Scientist: The target is an Hpt domain-containing protein from Phenylobacterium, possibly just one domain of it: MDDALVEVRRQFRQRCSGDLRALRSAMREPRGIAATSFQTMVHRISGIAGTLGFPELGAAAVEVDRDFSRDAEISLAGLQRLEIALAEVAEPPGDLSAR

The starting design is a 77-residue minibinder: SNSLEFVLEAFKGTFGKEKMEEKVKEIDKVEEIPEEIKKELKEVLEEMIKDPGNKEAFIKFLLLLINNDDVFVFVFP

Computed backbone of the complex, before any changes:
């Protein structure tokens, strides 16, 4: 059993709450998804989420990250997939006991 | 879910000693990264170069990556 990797995942999930807020903000702003900070956020998630055991989040982020890399139009559907996946990861485990 | 051993072996297959040595040489040139974080990243990379199976160093490396976007971009541009 690896308690340290559990802590890495915990910190990753905790950061995903902020990432979710940043994504939602970027989707509301006309130039929000073009911001370097948003692209960097997506790049980080795409590179590590699957490895840490969050494969759907990783897959969603990879598709958006590839769109940035190809200078392609970023689809609303791709952003919405990423939002749903972020929300699922960001949900604290304690919600199961409370709800 | 992936075990630490699986994650470490996957990492070693894609980010080897030579690339780690390159990053150690380059890190002092990156102004975007705070000096304390540069020092920590350098120490962690040097330990991983010395002992690629060092799980404690690898965990510290992962924590640096997930908590510092500028570090992530430097390591995986």
């Amino acid at each position: 059993m690896d308690d340290a990797l559990v802590e890495v995942r915990r910190q990753f999930r905790q950061r995903c709450s902020g990432d979710l807020r940043a994504l939602r903000s970027a989707m509301r702003e006309p130039r929000g998804i073009a911001a370097t900070s948003f692209q960097t956020m997506v790049h980080r998630i795409s590179g590590i989420a699957g490895t840490l055991g969050f494969p759907e989040l990783g897959a969603a982020a990879v598709e958006v990250d590839r769109d940035f890399s190809r200078d392609a139009e970023i689809s609303l559907a791709g952003l919405q997939r990423l939002e749903i996946a972020l929300a699922e990861v960001a949900e604290p485990p304690g919600d199961l006991s409370a709800r | 879910s992936n075990s630490l051993e699986f994650v470490l072996e996957a990492f070693k297959g894609t980010f080897g000693k030579e690339k780690m040595e390159e990053k150690v040489k380059e890190i002092d040139k990156v102004e975007e990264i705070p000096e304390e974080i540069k020092k920590e990243l350098k120490e962690v990379l040097e330990e991983m170069i010395k002992d690629p199976g060092n799980k404690e160093a690898f965990i510290k490396f992962l924590l640096l990556l997930i908590n510092n976007d500028d570090v992530f971009v430097f390591v995986f541009p």

Where do they meet?

Colleague: On a mostly helical surface of the target, where nonpolar Leu5, Val8, Phe12, Ile48 and Leu52 lie alongside polar Gln11, Arg15, Thr40, His43, Arg44 and Thr51. The binder uses mainly its fourth and fifth helices and its two ends. All structures and outcomes here come from computation, not experiment.

Scientist: Taking that design as the baseline, what do the binder mutations L4P, L65Q and I66V do?

Colleague: Predicted affinity is lower. In helix 4, Ile66 lies against target Val8, Gln11, Phe12 and Ile48, and the shorter valine no longer reaches the first two. Gln65 only grazes target Ile48, where leucine packed. Pro4 adds contacts at the target's N-terminus, but these may not offset the thinner nonpolar packing.

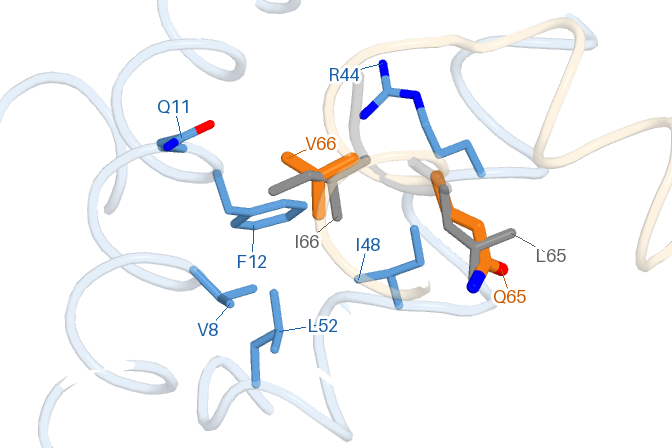
I66V and L65Q near target Val8, Phe12 and Ile48, with old side chains gray, new ones orange and target residues blue. These views use one predicted model apiece and draw its polar contacts as dashes; only those that persist from model to model count as bonds in the text.

Scientist: What about N2P, D69Y, F72L and P77E?

Colleague: That combination is predicted to be strongly deleterious. Pro2 lacks Asn2's hydrogen bonds to target Arg9, Gly50 and Thr51. Tyr69 gives up aspartate's salt bridges to target Arg15 and Arg44, though binder Asp70 picks up the former. Leu72 makes no stable contact where phenylalanine lay against target His43, Arg44 and Gly47. Any of these losses could contribute.

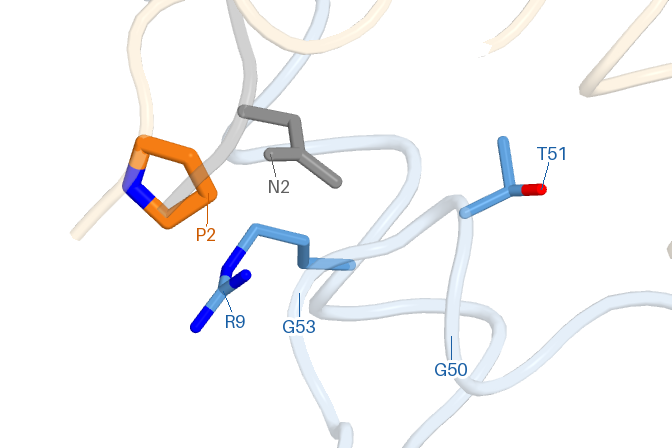
N2P beside target Arg9, Gly50, Thr51 and Gly53.

Scientist: How do F11Y, D69S and F72Y fare?

Colleague: Predicted affinity is higher, and this variant becomes the baseline. In helix 5, Ser69 replaces the salt bridges with a hydrogen bond to target Arg44 and stays against Thr40, so a negative charge seems dispensable there. Tyr72 keeps a ring on target His43 and Arg44, and contacts Ile48 instead of Gly47. In helix 1, Tyr11 just reaches target Gly47, Ile48 and Thr51, where phenylalanine made no lasting contact. The three share the credit.

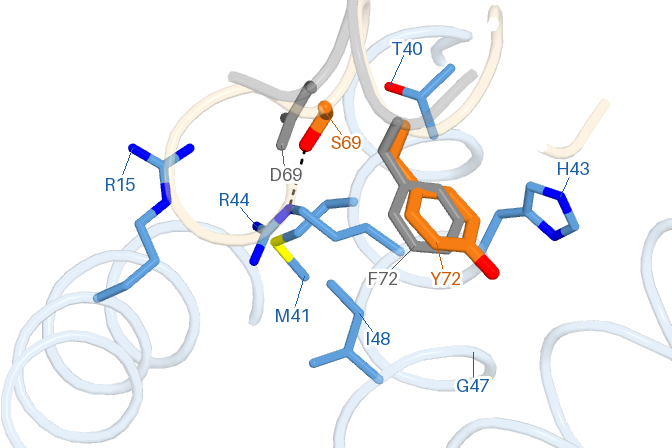
F72Y and D69S with target Thr40, His43, Arg44 and Ile48.

Scientist: And S1D, S3D, E5L and I66D?

Colleague: Predicted affinity falls sharply, despite new salt bridges from Asp3 to target Arg9 and from Asp66 to target Arg15 and Arg44. Asp66 loses isoleucine's packing on target Ile48 and Leu52, and stripping water from a carboxylate beside nonpolar residues is probably costly. Asp1 also sits near the like charge of target Asp2.

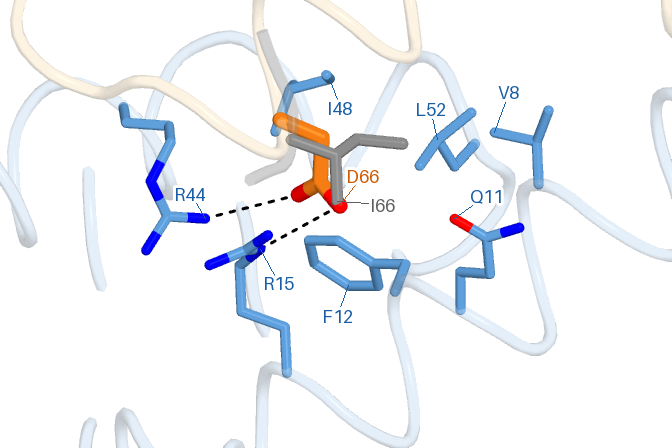
I66D among target Phe12, Arg15, Arg44, Ile48 and Leu52.

Scientist: What happens with L62F and N68Q?

Colleague: The pair is predicted to be deleterious. Leu62, in helix 4, rests on target Val8, and phenylalanine extends to Ile48 and Leu52 as well. Gln68 loses only a glancing contact with target Arg44. The contacts don't explain the decline, but touching more residues evidently guarantees nothing.

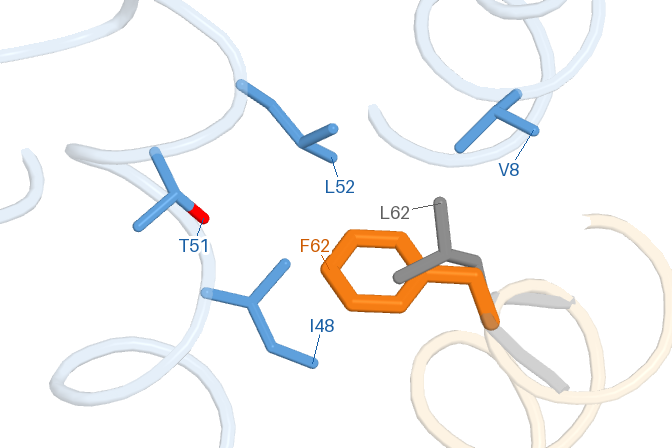
L62F with target Val8, Ile48 and Leu52.

Scientist: How about S3Y, L63T, L65F and F76I?

Colleague: Predicted affinity is much lower, and no reliable binding arrangement emerges. In the baseline, Leu63 covers target Val8 and Gln11, while the backbone of Phe76 hydrogen-bonds to target His43. Threonine offers less nonpolar surface and suits helices less well, and Tyr3 and Phe65 add bulk at the margins. These are only possible causes.

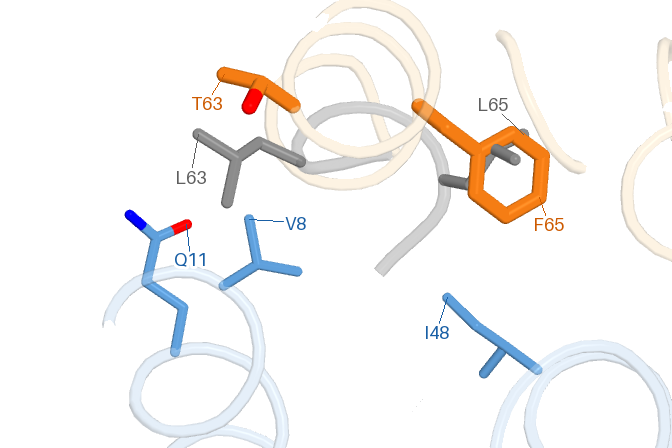
L63T and L65F near target Val8, Gln11 and Ile48.

Scientist: What do A10I and T14R do?

Colleague: They are predicted to be beneficial, and both are carried forward. Neither helix 1 position had a steady contact before. Now Ile10 packs against target Thr51, and the long Arg14 donates a hydrogen bond to the backbone of target Gly47, which has no side chain to obstruct it. Binder Tyr11 also gains a hydrogen bond to target Thr51. Helix 1 seems better anchored, though neither mutation is isolated.

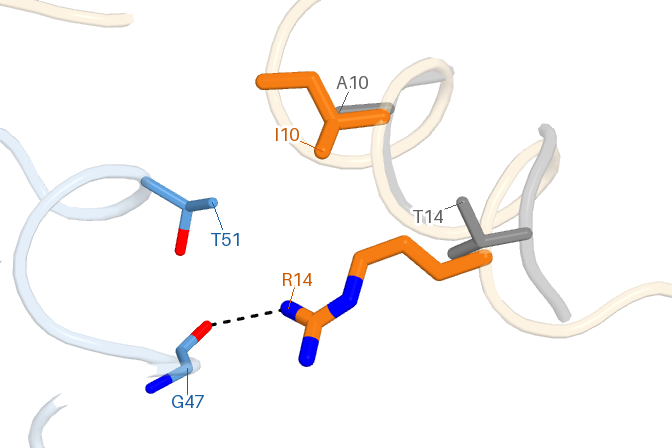
T14R and A10I facing target Gly47 and Thr51.

Scientist: Suppose the mutations are L4H, R14L, L63N and L65K.

Colleague: Predicted affinity drops steeply, and the binder's placement becomes uncertain. Leucine cannot make Arg14's side-chain hydrogen bond to target Gly47. The other three mutations put polar groups where leucines faced target Ala4, Leu5, Val8 and, loosely, Ile48, which plausibly weakens nonpolar packing.

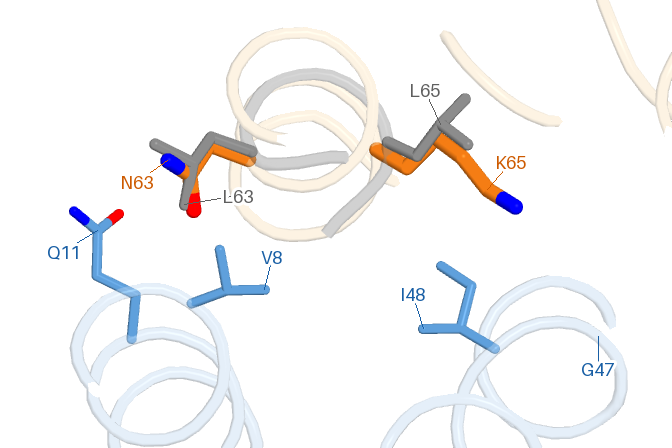
L63N and L65K, overlaid on the earlier design's pose, near target Val8, Gln11 and Ile48.

Scientist: And N2D, L4N, E5Q and I10L?

Colleague: The predicted effect is strongly deleterious. None of the four new residues holds a steady contact. Gone are Asn2's hydrogen bonds to target Arg9 and Thr51, Leu4's packing on target Ala4 and Leu5, and both the Ile10 and Tyr11 contacts with target Thr51. The binder's N-terminal segment appears to lose much of its hold.

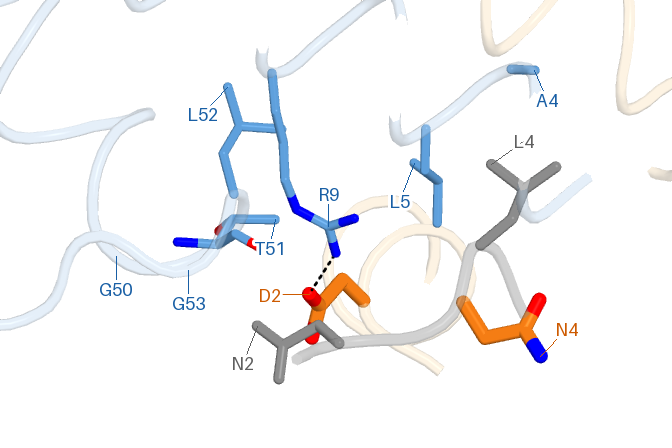
N2D and L4N near target Ala4, Leu5, Arg9 and Thr51.

Scientist: What comes of S69K, F76N and P77S?

Colleague: Much lower predicted affinity. Lys69 loses serine's hydrogen bond to target Arg44 and its packing on Thr40, and a positive charge beside that arginine is probably unwelcome. In the tail, Asn76 and Ser77 no longer contact target His43. Binder Val73 also leaves target Thr40, so this whole end seems to loosen.

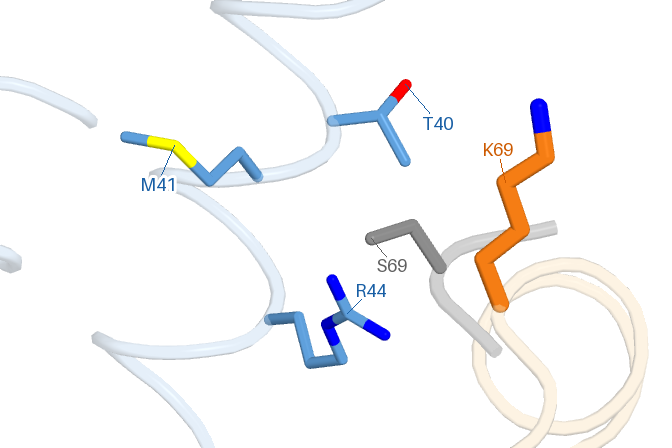
S69K beside target Thr40, Met41 and Arg44.

Scientist: Consider L62Q, I66K, Y72F and P77I.

Colleague: That set is predicted to be highly deleterious, with no dependable model of the complex. Leu62 and Ile66 together cover target Val8, Phe12, Ile48 and Leu52. Glutamine and lysine suit that nonpolar patch poorly, and lysine would also bring a positive charge near target Arg15 and Arg44. Phe72 is a less likely cause, since the starting design accommodates it.

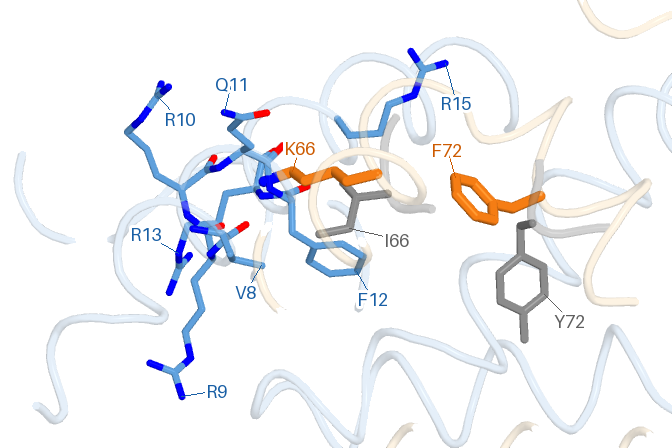
I66K and Y72F, overlaid on the earlier design's pose, with target Val8, Gln11, Phe12 and Arg15.

Scientist: What about S1G and I10M?

Colleague: Predicted affinity goes down. Met10 contacts target Thr51 as isoleucine does, and Gly1 gives up only a faint contact with target Arg9. Both new residues are more flexible, which might matter, but the contacts offer no clear explanation.

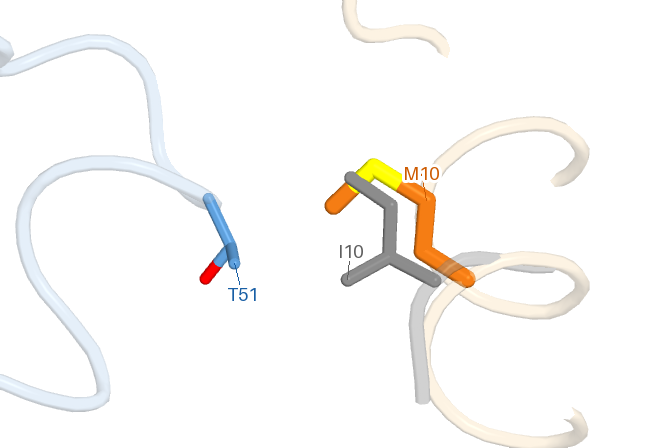
I10M against target Thr51.

Scientist: How do S3A, L4W, R14D and N67D turn out?

Colleague: Predicted affinity is far lower, and the binder finds no convincing position. Aspartate cannot replace Arg14 as a donor to target Gly47's backbone, and Asp67 may disturb the hydrogen bond from Asn67 to target Gln11. Tryptophan could also crowd target Ala4 and Leu5, where Leu4 fits.

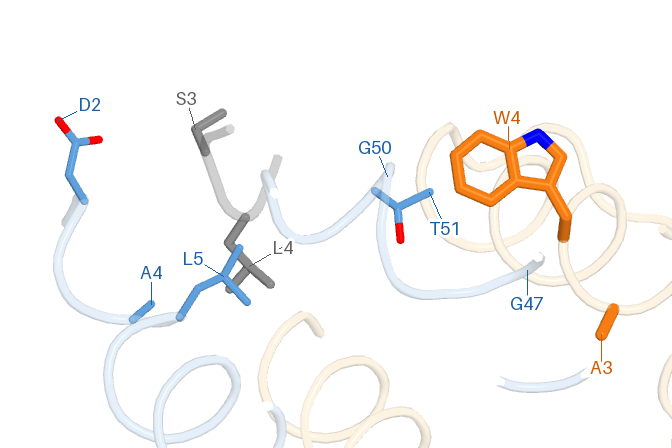
L4W and S3A, overlaid on the earlier design's pose, near target Asp2, Ala4 and Leu5.

Scientist: And S1Y, L4N, E5N and N67F?

Colleague: They are predicted to be strongly deleterious together. Asn4 hydrogen-bonds to target Met1 and Asp2 but loses leucine's contact with Ala4. Phe67 trades a hydrogen bond to target Gln11 for packing on Gln11 and Arg15, and binder Val7 leaves target Thr51. Bonds to a probably mobile chain end may be worth little, though the size of the drop remains unexplained.

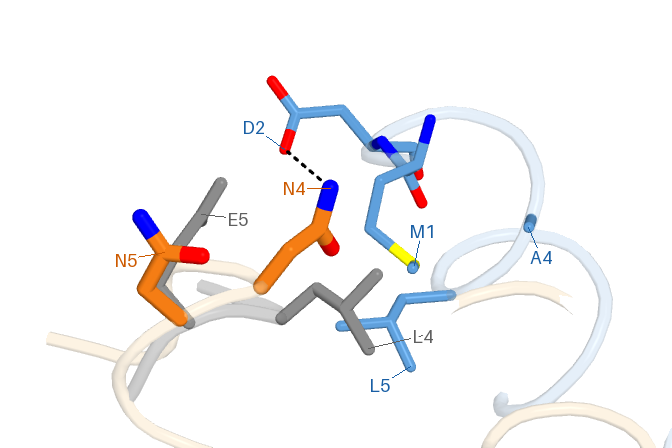
L4N and E5N near target Met1, Asp2, Ala4 and Leu5.

Scientist: What do N2V, F6G, I37T and V73A do?

Colleague: Predicted affinity rises, making this the baseline. Val2 exchanges asparagine's hydrogen bonds to target Arg9 and Thr51 for packing on Leu5 and Leu52, a plausible match for a compact nonpolar side chain. Positions 6 and 37 have no steady target contact before or after, and Ala73 only brushes target Thr40. Binder Ile66 gains target Arg15, while Val7 and Ile10 leave target Thr51. Val2 is a likely contributor, but it isn't isolated.

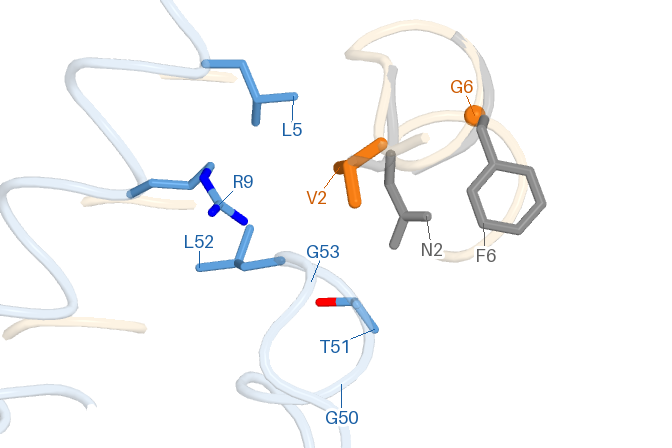
N2V and F6G near target Leu5, Arg9, Thr51 and Leu52.

Scientist: What about V2M, L4K, L65V and Y72I?

Colleague: Predicted affinity is much lower, with no trustworthy bound arrangement. Ile72 removes the ring lying on target His43, Arg44 and Ile48, and the longer Met2 may not fit valine's place by target Leu5 and Leu52. Lys4 could in principle pair with target Asp2, but nothing shows that it does. Valine at 65 is also a poorer helix former than leucine.

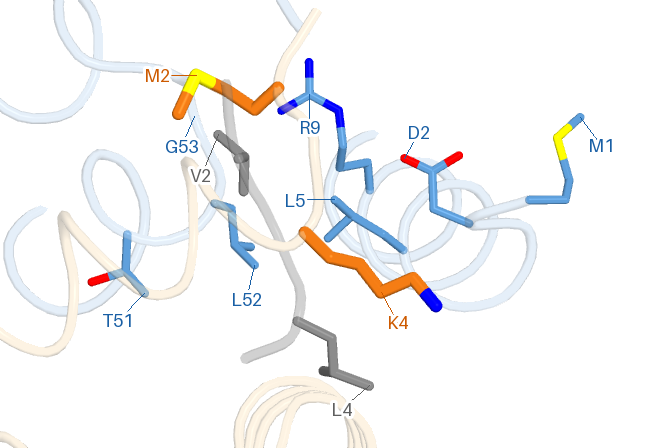
V2M and L4K near target Asp2, Leu5 and Leu52.

Scientist: Which design is best overall?

Colleague: The one carrying N2V, F6G, A10I, F11Y, T14R, I37T, D69S, F72Y and V73A. Its predicted affinity is much higher than the starting design's, and its interface is modelled with confidence: SVSLEGVLEIYKGRFGKEKMEEKVKEIDKVEEIPEETKKELKEVLEEMIKDPGNKEAFIKFLLLLINNSDVYAFVFP

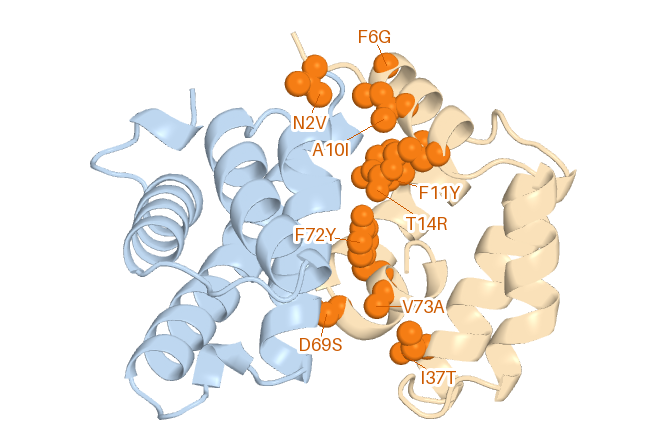
The final complex, with the target pale blue, the binder pale orange and side chains that differ from the start as orange spheres.

Scientist: So what does this target want from a binder?

Colleague: The predictions favor aliphatic side chains on its nonpolar patch: binder Ile59, Leu62 and Leu63 around target Val8, Ile66 on target Phe12, Ile48 and Leu52, and Val2 on target Leu5 and Leu52. Around that core, they favor hydrogen bonds from binder Tyr11 to target Thr51, Arg14 to target Gly47's backbone, Asn67 to target Gln11, and a small Ser69 to target Arg44. Position 72 appears to need an aromatic ring against target His43 and Arg44, with the backbone of binder Phe76 also holding that histidine.

They disfavor variants with a charge at binder position 66, polar residues at 62, 63 or 65, lysine or tyrosine at 69, or replacements for Leu4 or Arg14. Since the mutations come in groups, each preference is an inference, but extra salt bridges do not appear to make up for lost nonpolar packing.